Mutations in a minibinder against ApaG

The target was protein ApaG from Xanthomonas axonopodis pv. citri. Its site consisted mostly of beta strands and adjoining loops, with hydrophobic side chains lying among charged ones.

Target sequence: MQDDPRYRVEVEVSPRFLAHQSTPDEGRYAFAYSIRIQNAGAVPARLVARHWQITDGNGRTEQVDGEGVVGEQPWLRPGEAFHYTSGVLLETEQGQMQGHYDMVADDGTEFIAPIAAFVLSVPRTLH

Starting minibinder, 64 residues: RSKIVQVERPSPEGASEEAQEVIDYIIFLKMMLLYPDLSEEEKEKLQKELNEAIEELNEILEKQ

In silico complex, binder last:
Amino acid sequence: MQDDPRYRVEVEVSPRFLAHQSTPDEGRYAFAYSIRIQNAGAVPARLVARHWQITDGNGRTEQVDGEGVVGEQPWLRPGEAFHYTSGVLLETEQGQMQGHYDMVADDGTEFIAPIAAFVLSVPRTLH
Amino acid sequence: RSKIVQVERPSPEGASEEAQEVIDYIIFLKMMLLYPDLSEEEKEKLQKELNEAIEELNEILEKQ
Repeated sequence: MQDDPRYRVEVEVSPRFLAHQSTPDEGRYAFAYSIRIQNAGAVPARLVARHWQITDGNGRTEQVDGEGVVGEQPWLRPGEAFHYTSGVLLETEQGQMQGHYDMVADDGTEFIAPIAAFVLSVPRTLH
Repeated sequence: RSKIVQVERPSPEGASEEAQEVIDYIIFLKMMLLYPDLSEEEKEKLQKELNEAIEELNEILEKQ
């Protein structure tokens, strides 16, 4: 029921640790992540809102909610993709992010584009 | 008191490694500008660095 192929937006995330911009002595760990949002459905849809849950290595969770992304509400035709880069500062070497985007199809149907949980971590190769 | 800071910037799909490194640095500078306790001097320095990084990115993208 909730998996209607007309309404499908896929989200890919590529996270990176920013070693040169991190100051572990001050408890600051910088991460960037690139996001690709593609309309894999059959109906054009607009990304109207974002909802993130960010959890650090101490288990503290914060929510970030907002209109659109990057100051826009991208309108995606079937097969179209939108790309942007975002960042986060954590006080821990590890964290996790997950969430969803609110989408509205041209026919008025509201649906979500889930953002599968992904890990933010300092690479172990620095040992 | 910890603060999770999230900022965003449009970026091209398939950016070169060089371009992506500069994009990531721009993102970091934007996050630093959101810190609440910046002096005016610190803010001016970060803004100048941000402008220079944006110019660098434009030069990289023009050559690709």

The binder met this site with a strand near its N terminus, the flanking loops and its first helix. All structures and binding effects described here came from computation, not measurement. Each design was made from and compared with the baseline, the best design up to that point.

The first design, Q20D, changed a helix glutamine that rested against the target's Arg16. In a word, the prediction was worse. Asp20 made no lasting contact, so its shorter side chain probably lacked the reach to benefit from the arginine's opposite charge.

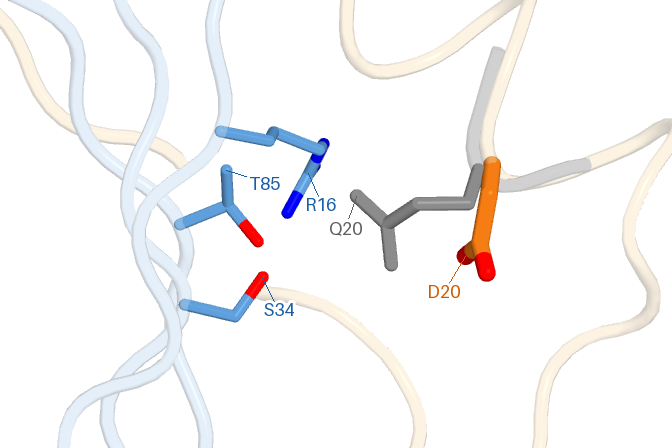
Q20D is shown with the old side chain in gray, the new one in orange, and target residues Arg16, Ser34 and Thr85 in blue. In every panel, a dashed line is a polar contact in that particular model; a bond that most other predictions lack is treated as absent in the text.

R1F, S2N and E13L changed the binder's loops. Arg1 and Ser2 had only grazed the target, while Glu13 formed a salt bridge with its Arg36 and a hydrogen bond with its His83. The model suggested that affinity ended slightly lower than before. Phe1 lay against target residues Arg60 to Glu62, Asn2 had no stable partner, and Leu13 kept only packing against His83. The lost polar bonds may have outweighed the added packing.

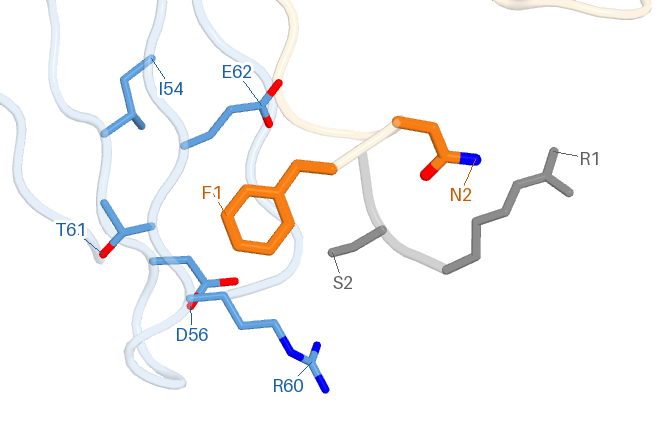
R1F and S2N appear near target Arg60, Thr61 and Glu62, with the old binder laid onto the new pose.

Q20Y put an aromatic ring in place of the glutamine beside the target's Arg16. Introducing it kept predicted affinity about the same, and it was not adopted. Tyr20 instead packed against and hydrogen-bonded to the target's His83. Unlike aspartate, it seemed long enough to find a substitute partner.

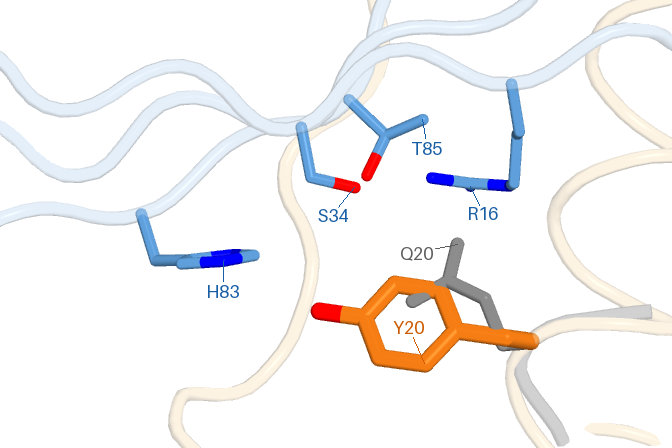
Q20Y is shown with target Arg16, Ser34, His83 and Thr85.

P10K replaced a strand proline that touched the target's Val70. With this mutation, the modelled complex was slightly tighter, and the design became the baseline. Lys10 formed a salt bridge with the target's Glu72 and lay against its Phe82. Lysine probably suited the spot by offering a hydrocarbon stem to the ring and a positive tip to the acid.

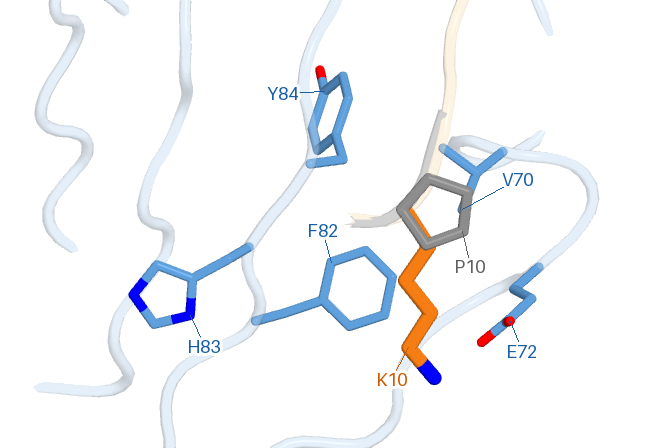
P10K is shown with target Val70, Glu72 and Phe82.

E8L, R9T and K10V rewrote part of the strand. Glu8 had formed a salt bridge with the target's Arg50 and a hydrogen bond to its Val70 backbone, Arg9 had paired backbones with its Thr85, and Lys10 had engaged its Glu72. The computed verdict was, in a word, worse. Leu8 and Val10 both packed against Val70, and Thr9 kept the pairing, but the salt bridges disappeared, as did the backbone bond from binder Ser11 to target His83. Hydrophobic contact apparently did not replace these polar interactions.

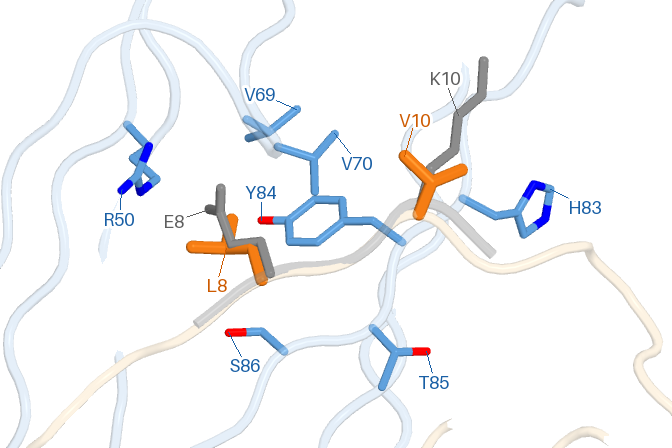
E8L and K10V are shown with target Arg50, Val69, Val70 and Tyr84.

Y25T shortened a helix residue that leaned on the target's Gln21. The model put affinity lower than before. Thr25 scarcely reached Gln21, and binder residues Gln20 and Asp24 lost contacts with target Thr85 and Ala32, respectively. The ring may have helped seat the helix.

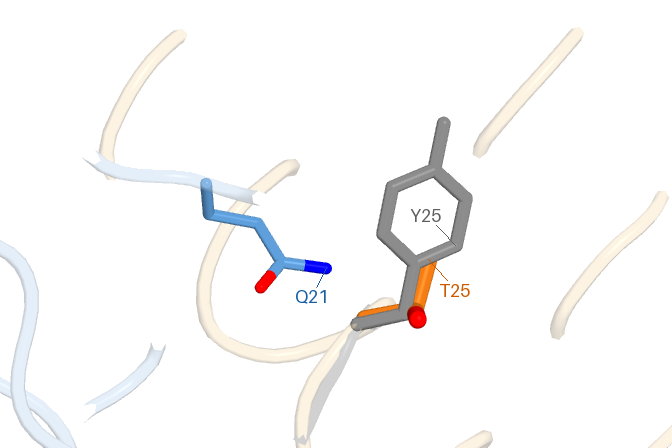
Y25T is shown with target Gln21.

V5F and Q6E in the strand came with I27H in the helix. Val5 had brushed the target's Gly87 and Val88, Gln6 had hydrogen-bonded to its Tyr33, and Ile27 had covered its Thr85 and Ser86. Introducing these mutations lowered predicted affinity sharply. The binder could not be placed reliably, so no contacts were available to explain the loss.

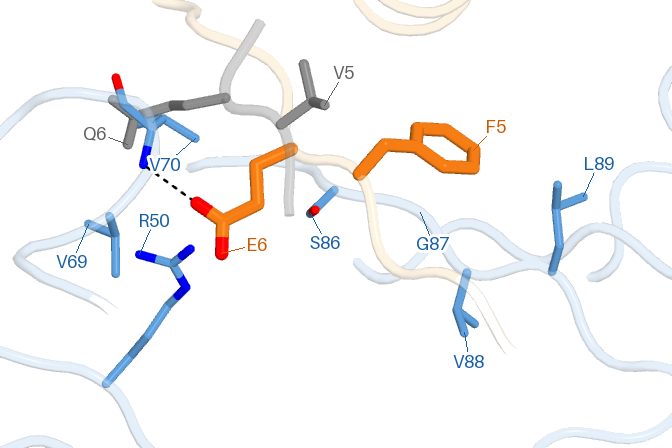
Q6E and V5F appear near target Arg50, Gly87, Val88 and Leu89, with the old binder laid onto the new pose.

Q6S, I27T and M31Q altered the same Gln6 and Ile27, along with helix residue Met31, which lay across target residues Gly87 to Leu89. With these in place, the predicted complex was far weaker, and its arrangement was uncertain. Making the helix's hydrophobic face polar was a plausible cause, although shortening Gln6 could also have mattered.

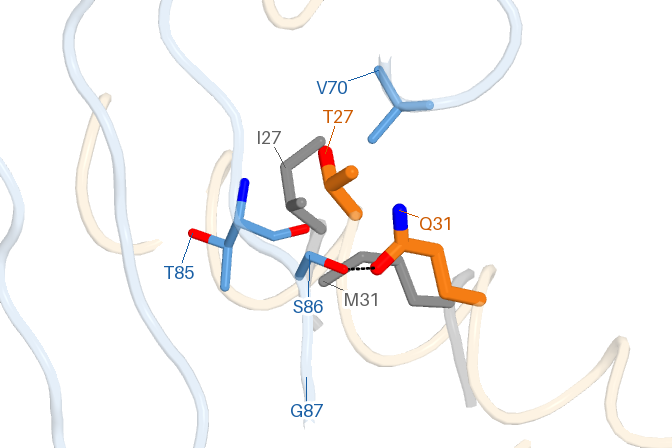
M31Q and I27T appear near target Thr85, Ser86 and Gly87, with the old binder laid onto the new pose.

K3L, E8N and D24M spanned loop, strand and helix. Lys3 had no regular partner, whereas Glu8 and Asp24 formed salt bridges with the target's Arg50 and Arg16. In short, the prediction was far worse. No dependable binding geometry emerged. Removing the acids that faced those arginines may have been responsible, but neither was tested alone.

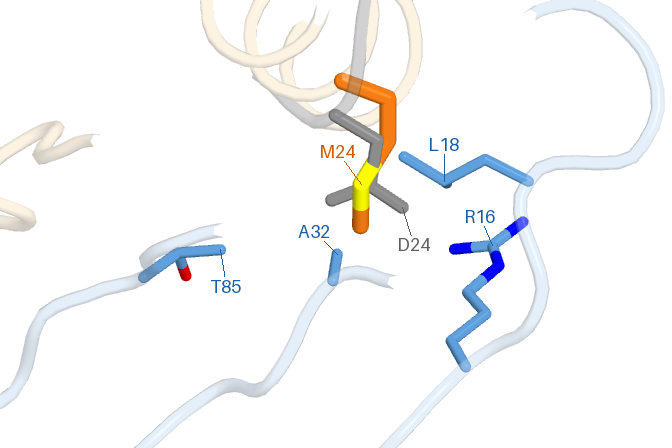
D24M is shown with target Arg16, Leu18, Ala32 and Thr85.

S2Y and Y25R changed a loop serine whose backbone bonded to the target's Glu91 and the helix tyrosine beside its Gln21. The model left affinity about where it was, and the baseline stood. Tyr2 bonded to the target backbone at Gly27, Leu90 and Glu91 and packed against its Arg28 and Leu89. Arg25, like threonine earlier, hardly met Gln21, so a gain in the loop may have offset a loss in the helix.

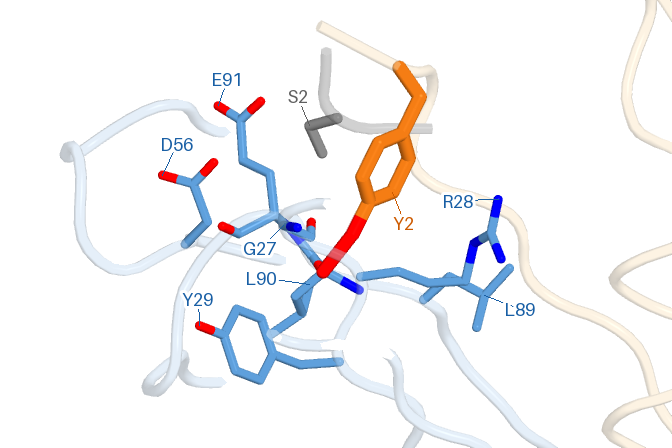
S2Y is shown with target Gly27, Arg28, Leu89, Leu90 and Glu91.

R9Y and S11T lay around the strand's end. Arg9 had paired backbones with the target's Thr85, while Ser11 bonded to its His83 and Thr85 and touched its Tyr84. Introducing the pair raised predicted affinity, and both were carried forward. Those contacts persisted, Thr11 added packing against His83, and binder Asp24 added packing against target Arg16. Tyr9 gained no contact, but tyrosine and threonine both favor extended backbones and may have steadied this segment.

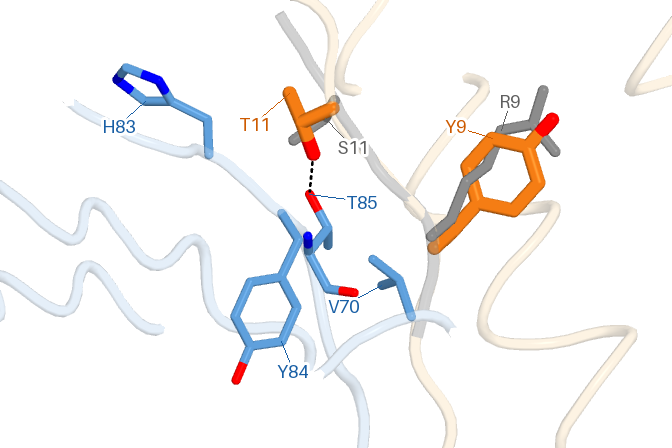
S11T and R9Y are shown with target Val70, His83, Tyr84 and Thr85.

S2P and V5I changed a loop serine that now only skimmed the target and a strand valine that paired backbones with its Leu89. With both introduced, the modelled complex was essentially no different, and neither was kept. Pro2 touched target Arg60 and Ile5 added packing against Leu89, but binder Glu13 and Asp24 lost some packing, perhaps cancelling the benefit.

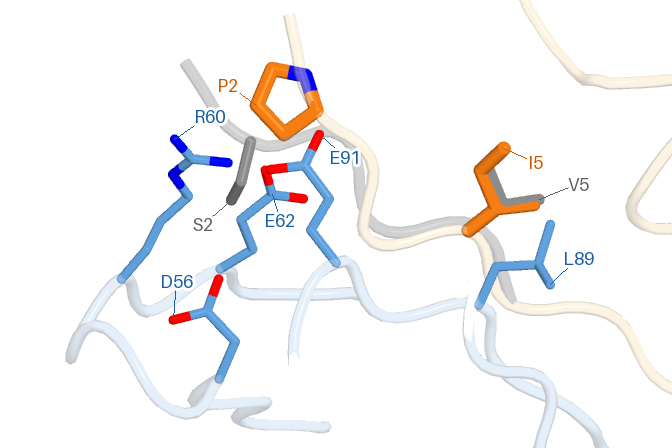
S2P and V5I are shown with target Arg60, Leu89 and Glu91.

Q6W and I27Q replaced the strand glutamine that contacted target Tyr33, Trp52 and Val64, and the helix isoleucine over target Thr85 and Ser86. Summed up briefly, the prediction was much worse. There was no trustworthy pose to inspect. As with histidine and threonine, a more polar residue at binder position 27 accompanied a large loss, though never as the sole mutation.

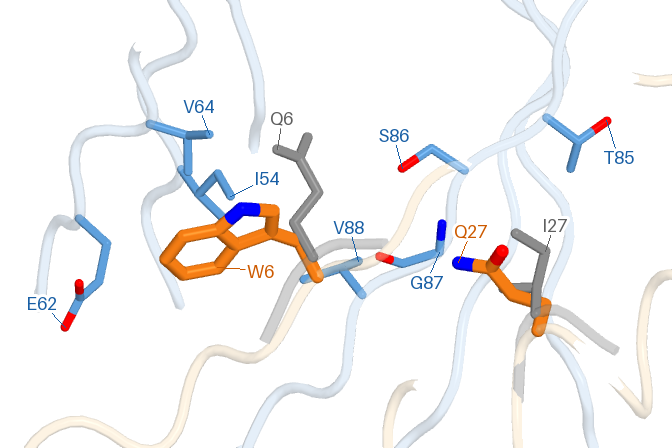
Q6W and I27Q appear near target Val64, Thr85 and Ser86, with the old binder laid onto the new pose.

S2P and Q6Y revisited the loosely engaged Ser2 and the glutamine bonded to the target's Tyr33. The model suggested that affinity stayed about level, so the baseline held. Pro2 made little contact, while Tyr6 gave up the hydrogen bond and nestled against target Trp52, Val64 and Val88. This hydrophobic patch apparently accepted a ring, which cast more suspicion on I27Q in the preceding design, although tryptophan is bulkier than tyrosine.

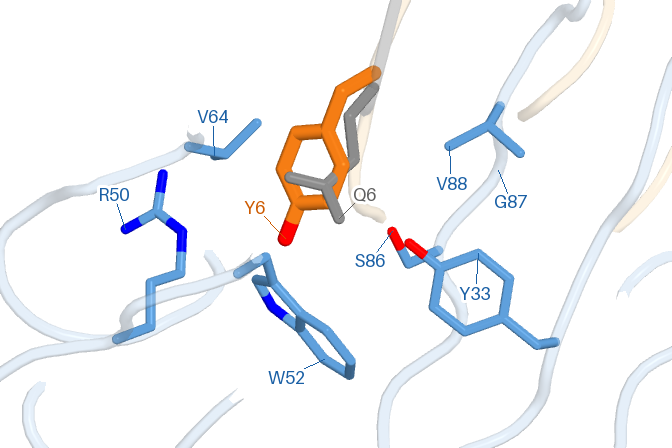
Q6Y is shown with target Tyr33, Trp52, Val64 and Val88.

V5I, E13G and I27V changed the strand residue paired with target Leu89, the loop residue resting on target His83, and the helix residue over target Thr85 and Ser86. Introducing them raised predicted affinity slightly, giving a new baseline. Ile5 added packing against Leu89, Gly13 largely let go of His83, and Val27 retained the isoleucine's contacts. Valine resembles threonine in shape, so its acceptance hinted that nonpolar character mattered there. No single mutation could be credited.

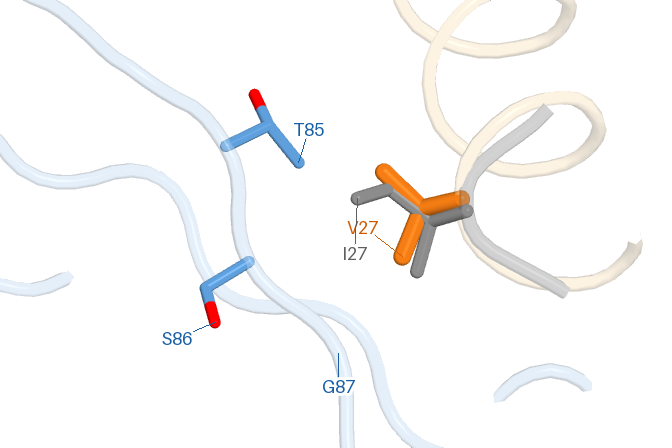
I27V is shown with target Thr85, Ser86 and Gly87.

R1Q, Y9F and T11S came together. Arg1 had sat near the target's like-charged Arg60, Tyr9 had paired backbones with its Thr85, and Thr11 had contacted its His83, Tyr84 and Thr85. With these mutations, the computed complex was slightly tighter, and all were kept. Gln1 only grazed Arg60, Phe9 preserved the pairing, and Ser11 traded the threonine's contacts for hydrogen bonds to Thr85. Relief of charge repulsion was one possible reason.

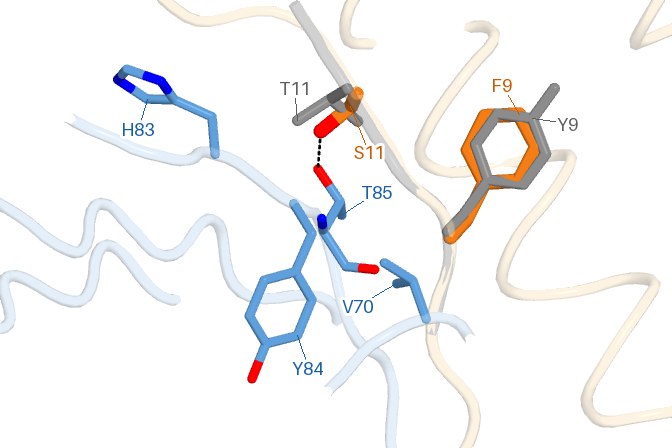
T11S and Y9F are shown with target Val70, His83, Tyr84 and Thr85.

F9Y restored the hydroxyl on the strand residue paired with the target's Thr85. In a word, the prediction was neutral, and Phe9 stayed. Tyr9 made the same backbone contact, suggesting that the hydroxyl mattered little and that the preceding gain owed more to R1Q or T11S.

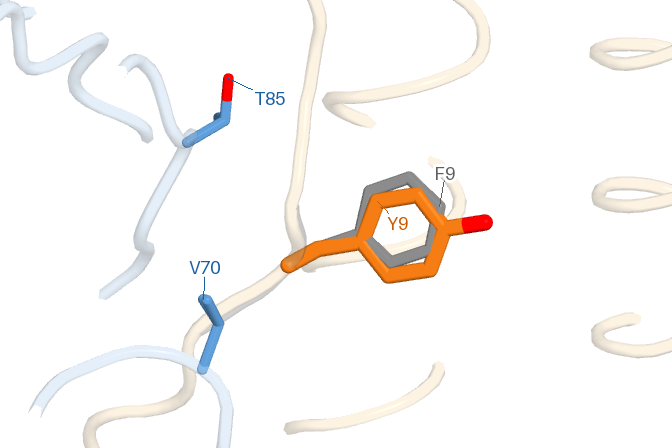
F9Y is shown with target Val70 and Thr85.

The best design overall carried R1Q, V5I, R9F, P10K, E13G and I27V, with position 11 back at serine. It was predicted to bind far better than the starting binder, and its interface was modelled with confidence.

Final sequence: QSKIIQVEFKSPGGASEEAQEVIDYIVFLKMMLLYPDLSEEEKEKLQKELNEAIEELNEILEKQ

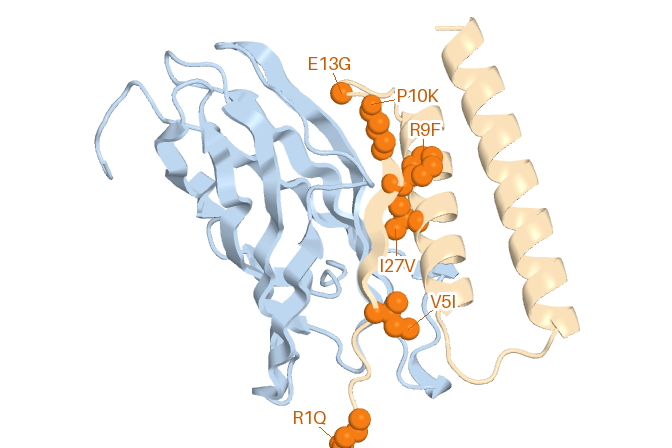
The whole final complex is shown with the target in pale blue, the binder in pale orange, and side chains that differ from the start as orange spheres.

Overall, the predictions favored a binder strand whose positions 5, 7 and 9 paired backbones with the target's Leu89, Gly87 and Thr85. Along that strand, they favored an acid at position 8 facing target Arg50 and a lysine at 10 facing target Glu72. Valine or isoleucine served at 5, glutamine or tyrosine at 6, and phenylalanine or tyrosine at 9, followed by a small hydroxyl-bearing residue at 11.

On the binder's helix, they favored glutamine or tyrosine at 20, aspartate at 24 opposite target Arg16, tyrosine at 25 against target Gln21, and nonpolar side chains at 27 and 31 over target residues Thr85 to Leu89. Single mutations argued against the shorter aspartate at 20 and threonine at 25. Combined mutations argued, less directly, against removing the acids at 8 and 24, making 27 and 31 polar, and perhaps leaving a positive side chain beside the target's Arg60.